The target is the addiction module toxin RelE from the Microgenomates group.

Target sequence: MYEIILSPLAVKRYKRIGTKEQPKADRKIESLSNNPFIGKALSGEYKGRFSLRAWPLRIIYTIDREAQTVTIITINYRGSVYKN

Starting minibinder sequence: MSPLKALAFYRLQVALFQAIGKKKLAKKLEKILKKYAKKYKDSKKVQKLVKEIIKNRNDKDKIIKSARELVKEMDNEKDLVDMVKEMKKVIKEQ

Predicted structure:
Amino acid sequence: MYEIILSPLAVKRYKRIGTKEQPKADRKIESLSNNPFIGKALSGEYKGRFSLRAWPLRIIYTIDREAQTVTIITINYRGSVYKN
Amino acid sequence: MSPLKALAFYRLQVALFQAIGKKKLAKKLEKILKKYAKKYKDSKKVQKLVKEIIKNRNDKDKIIKSARELVKEMDNEKDLVDMVKEMKKVIKEQ
Repeated sequence: MYEIILSPLAVKRYKRIGTKEQPKADRKIESLSNNPFIGKALSGEYKGRFSLRAWPLRIIYTIDREAQTVTIITINYRGSVYKN
Repeated sequence: MSPLKALAFYRLQVALFQAIGKKKLAKKLEKILKKYAKKYKDSKKVQKLVKEIIKNRNDKDKIIKSARELVKEMDNEKDLVDMVKEMKKVIKEQ
């Protein structure tokens, strides 16, 4: 099982998402403990990061296989991240 | 760690991080920590870890380290589930 670590940015974002969406984020993040490779590997300037959908949210994270940890980097509404 | 403990660790982090910089909420979460730690009064390690979490309540890296070890040391998984449930309820009421 992978341990889930929240970055300070992820905590800030989690606090700002709607209370309806927080349970959705929780379910998806919790599933990463069992299998962190269910997300999509990102490329380009985000290489080394993974993206997991929790509509209408997107969760960005990294995997450390050696430490058996998943670090949640940020949680955003899907449209706001891809516009850049 | 077991699936239940891994989930409890995530939920404990969410609760403790939400209280960073919020003295009133932090005090409520500390009361919950102490309540469940009473069941482990004979464990010097559990008592030390709870004190460390309370002392370092605004230091994310120290919270992560102490919370991880606390979840590993609390053998009763129902206590862990109940503790983080109670913390979530208190946060929702804020």

All structures and binding effects here are computed by a model rather than measured.

Predicted annotation for V14Y: affinity-reducing. In helix 1 of the binder, V14 rests against target Y14. With tyrosine in its place, the binder can no longer be placed reliably on the target. The ring may be too large for the site, though there are no dependable contacts to confirm this. The starting design remains the running best.

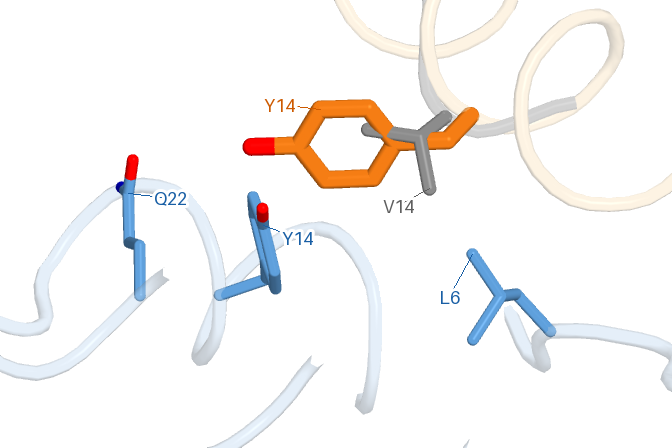
V14Y laid onto the earlier design's pose, with the old side chain gray, the new one orange, and target L6, Y14 and Q22 blue. Throughout, dashed lines are the polar contacts of just the one model drawn; only those that persist from model to model count as bonds in the text.

P3K — predicted call: much better. Near the start of helix 1, proline and lysine both lie against target M1, so the contacts do not explain the gain. Lysine may suit the local backbone better than the rigid proline ring does. The swap is carried forward.

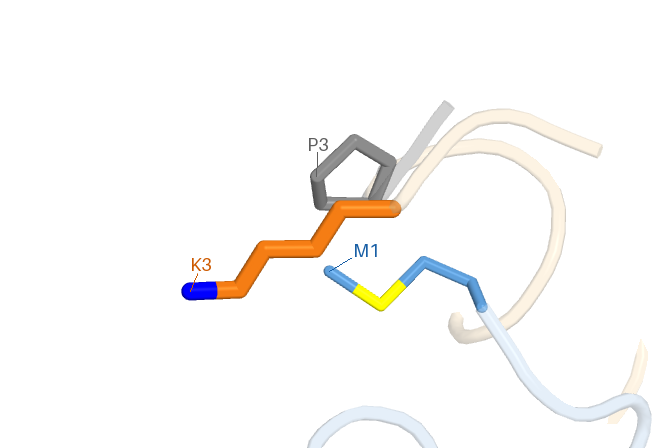
P3K beside target M1.

The A6V/Q94D variant is predicted to bind the target better. In helix 1, A6 grazes target M1, Y2 and S33, and valine adds a light touch on target E3. Position 94, at the binder's tail, has no lasting contact before or after. A snugger fit at position 6 is plausible, but neither swap is tested alone. Both join the running best.

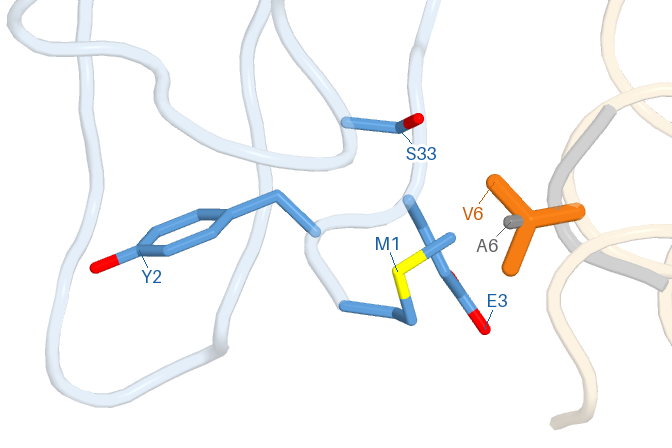
A6V with target M1, Y2, E3 and S33.

Predicted annotation for F9H: strongly affinity-reducing. In the running best, F9 on helix 1 leans on target I5. Histidine instead lies against target E3 and hydrogen-bonds to it, while binder I64 also loses hold of target I5. The new polar bond seems a poor trade for that hydrophobic cluster, and F9 stays.

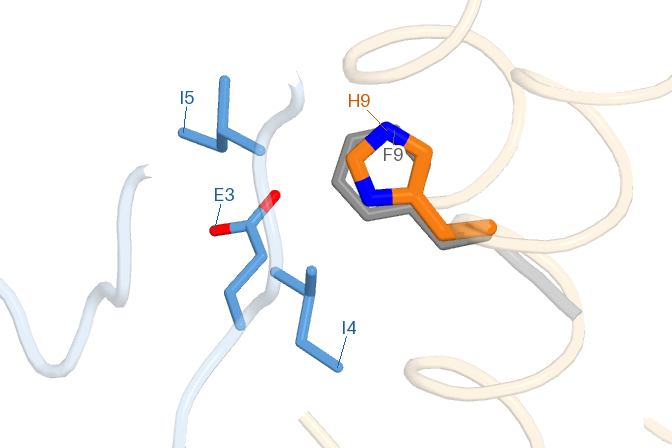
F9H with target E3, I4 and I5.

Q13E with I20L — predicted call: much worse. Q13 in helix 1 hydrogen-bonds to the backbone of target I4 and L6, whereas glutamate keeps only the L6 bond. Binder loop residue 20 brushes target K15 either way. Q13E is the likelier cause, since an amide can both donate and accept hydrogen bonds and a carboxylate only accepts, but the pairing leaves this unproven. Neither swap is kept.

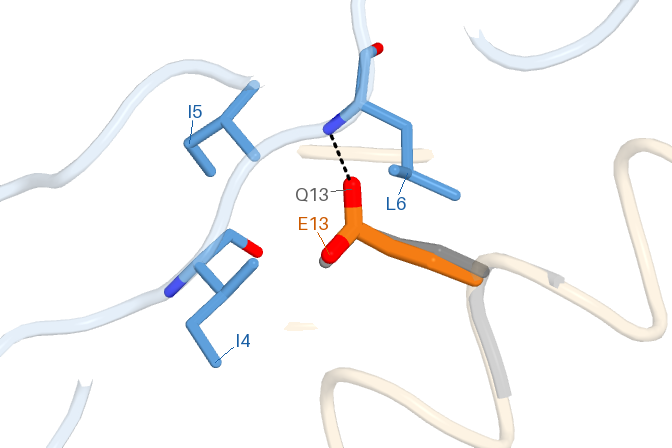
Q13E with target I4, I5 and L6.

The F9W/Q18I variant is expected to bind much worse. In helix 1, tryptophan gives up F9's contact with target I5 and only skims I4, while residue 18 shifts from target Y14 and K15 to V11 and K15. Binder Y10 also loses target E30, and binder I64 loses target I5. The larger ring may unsettle its neighbours, although either swap could be responsible. Both are dropped.

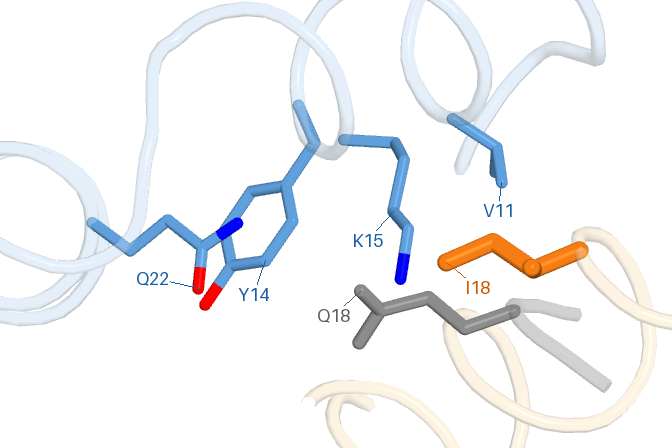
Q18I with target V11, Y14, K15 and Q22.

Predicted annotation for K3W: strongly affinity-reducing. K3 sits against target M1, but with tryptophan at this end of helix 1, no trustworthy bound arrangement emerges. Since proline and lysine are both accommodated, the bulky indole may be the problem. The running best keeps K3.

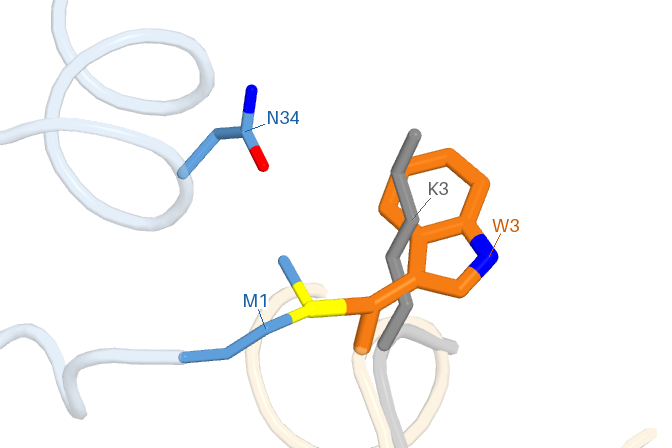
K3W with target M1 and N34.

K60H — predicted call: much better. K60 in helix 4 contacts target P8. Histidine keeps that contact, extends it to target S7 and hydrogen-bonds to the backbone of target L6. Elsewhere, binder I20 gains a backbone hydrogen bond with target K15. A compact ring that offers both a flat surface and polar nitrogens probably suits this stretch better than a flexible lysine. H60 enters the running best.

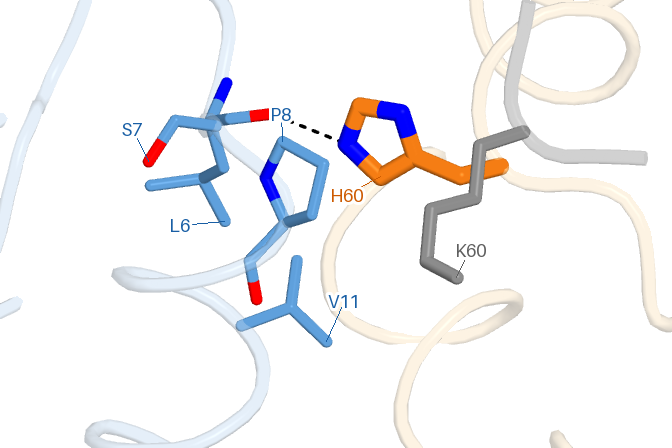
K60H with target L6, S7, P8 and V11.

The R11S/R68N variant binds much worse in the model. R11 in helix 1 forms a salt bridge with target E30, which serine scarcely reaches. R68 in helix 4 forms one with target E3, which asparagine reduces to a hydrogen bond. Binder K72 picks up a salt bridge to that E3, while binder F9 loses contact with it. Weaker charge pairing may explain the drop, but the swaps' shares cannot be separated here. Both arginines stay.

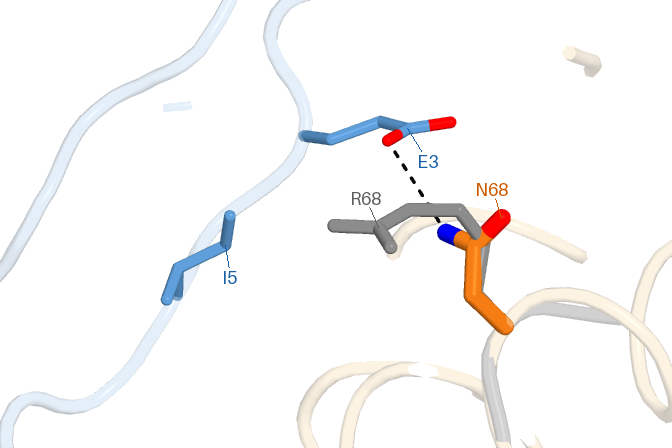
R68N with target E3 and I5.

Predicted annotation for Y10A: strongly affinity-reducing. From helix 1, Y10 nestles among target I4, L6, D26, I29 and E30 and hydrogen-bonds to D26. Alanine reaches only I4. Binder F9, F17 and Q18 lose interactions too, and binder K22 comes close to the like-charged target K15. The tyrosine appears to be an anchor spanning the target's strand and helix, and it is retained.

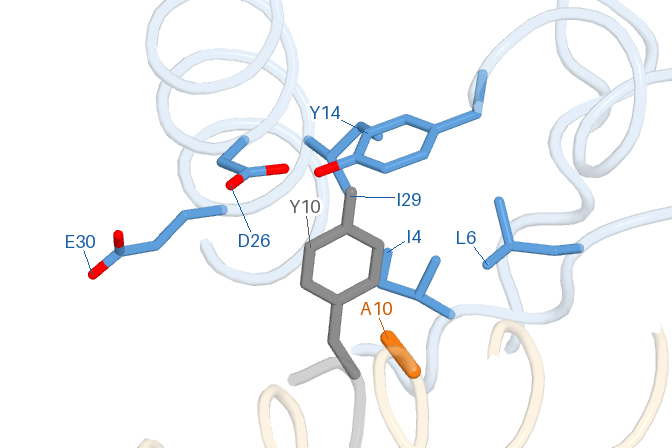
Y10A with target I4, L6, Y14, D26, I29 and E30.

R11T — predicted call: worse. Short, neutral threonine replaces the salt bridge to target E30 with a glancing contact. Binder F9 and I64 also slip off target E3 and I5, respectively. Made alone, this swap suggests that a long, positive side chain matters at this point on helix 1, consistent with the earlier variant containing R11S. The running best is unchanged.

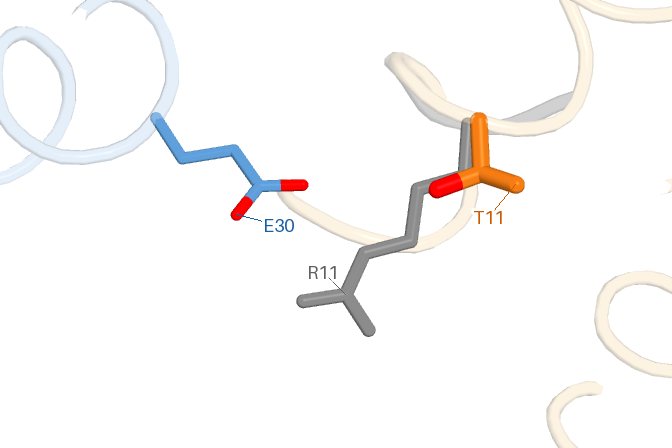
R11T beside target E30.

The R68E variant is predicted to bind worse. Glutamate on helix 4 still touches target E3, but the salt bridge gives way to neighbouring negative charges. Repulsion is the likely cost, and the swap is discarded.

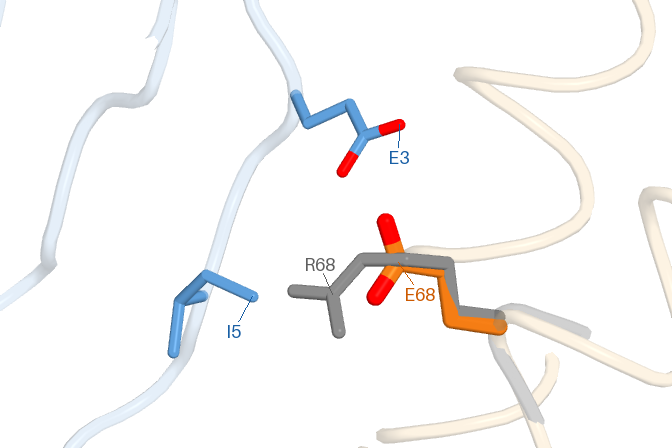
R68E with target E3 and I5.

Predicted annotation for I20V with R68I: affinity-neutral. Loop residue 20 keeps its backbone hydrogen bond with target K15. Isoleucine at 68 rests against target E3 without a salt bridge, and binder F9 loses its contact there. Unless valine is compensating, that bridge appears dispensable, so avoiding repulsion may matter more than supplying attraction. Neither swap is adopted.

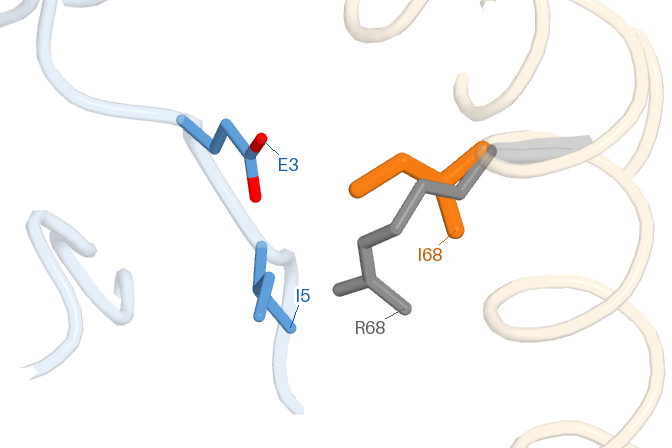
R68I with target E3 and I5.

L7N — predicted call: worse. L7 in helix 1 lies along target E30, whereas asparagine only grazes target E30 and S33. Binder R11 gains contact and a salt bridge with target D26, apparently too little to compensate. Even a charged residue such as glutamate has a nonpolar stem, which leucine probably covers better. L7 stays.

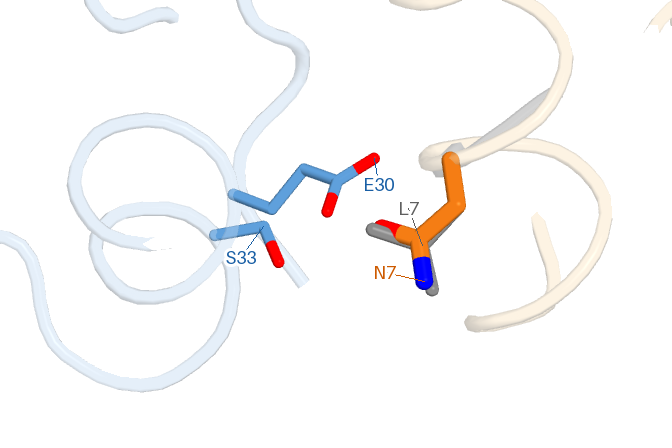
L7N with target E30 and S33.

The Y10W/F17L variant is expected to bind worse. On helix 1, tryptophan retains most of Y10's partners but loses target D26, hydrogen-bonding to E30 instead. Leucine keeps F17's contacts with target L6 and V11 but not its backbone hydrogen bond with K15. Binder Q18 now touches that lysine and makes a backbone bond with it. Losing the tyrosine hydroxyl or the phenylalanine ring could each be costly, and neither swap is carried forward.

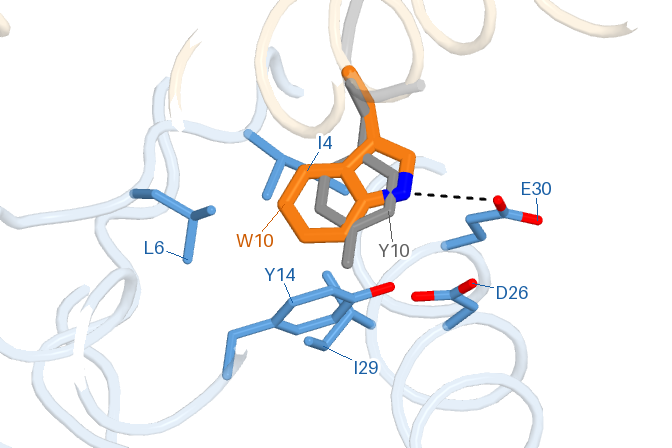
Y10W with target I4, L6, Y14, D26, I29 and E30.

Predicted annotation for F9N: affinity-reducing. In the running best, F9 now lies against target E3, which asparagine hardly reaches. Binder Q13 loses its hydrogen bonds to the backbone of target I4 and L6, and binder I64 loses target I5. Every replacement tried at position 9 comes with that I64 loss, suggesting that phenylalanine helps seat helices 1 and 4 on the target strand. F9 is retained.

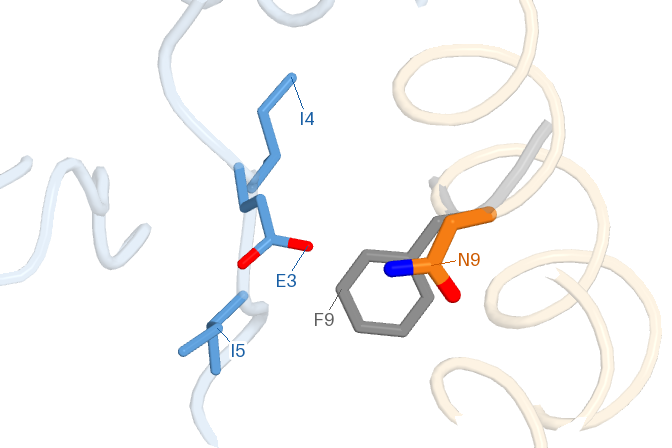
F9N with target E3, I4 and I5.

Q18L — predicted call: no real difference. Q18 in helix 1 contacts target Y14. Leucine keeps this and adds target K15, but binder I20 loses its backbone hydrogen bond with that lysine. The gain and loss may cancel, and the running best keeps Q18.

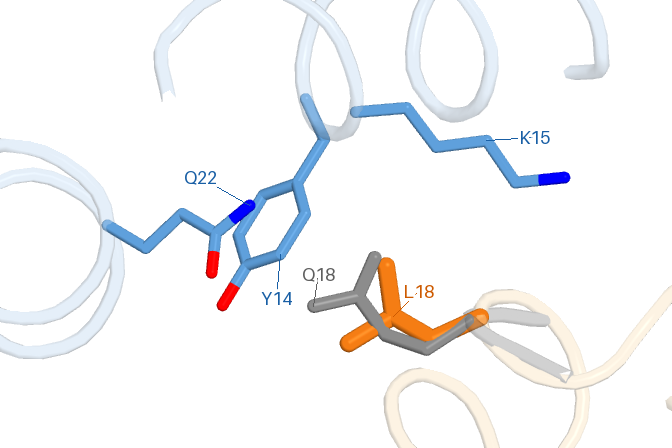
Q18L with target Y14, K15 and Q22.

The overall best design carries P3K, A6V, K60H and Q94D. It is predicted to bind much better than the start, and its interface is modelled with confidence.

Final sequence: MSKLKVLAFYRLQVALFQAIGKKKLAKKLEKILKKYAKKYKDSKKVQKLVKEIIKNRNDHDKIIKSARELVKEMDNEKDLVDMVKEMKKVIKED

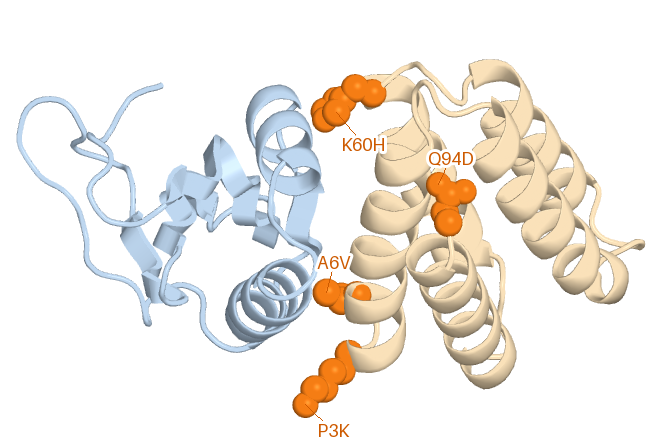
The whole final complex, with the target pale blue, the binder pale orange and the side chains that differ from the start as orange spheres.

The predictions favor a binder that covers the target's E3–L6 strand and the helical surface around D26 and E30. Helix 1 carries most of this interface. It does best with an anchoring tyrosine at 10, phenylalanine at 9, and a nonpolar leucine at 7 and long, positive arginine at 11 facing target E30. Glutamine at 13 for backbone hydrogen bonds and phenylalanine at 17 for hydrophobic contact also look worth keeping, though that evidence comes from paired swaps. The clearest predicted gains come from lysine at 3 and from histidine at 60 on helix 4, which fits against target L6–P8. Binder V6 and D94 are supported only as a pair.

Binder positions 18, 20 and 68 appear more tolerant, accepting leucine at 18, or valine at 20 together with isoleucine at 68. The predictions disfavor bulky aromatics at 3 and 14, polar replacements at 7 and 9, short side chains at 10 and 11, and a negative charge at 68 opposite target E3.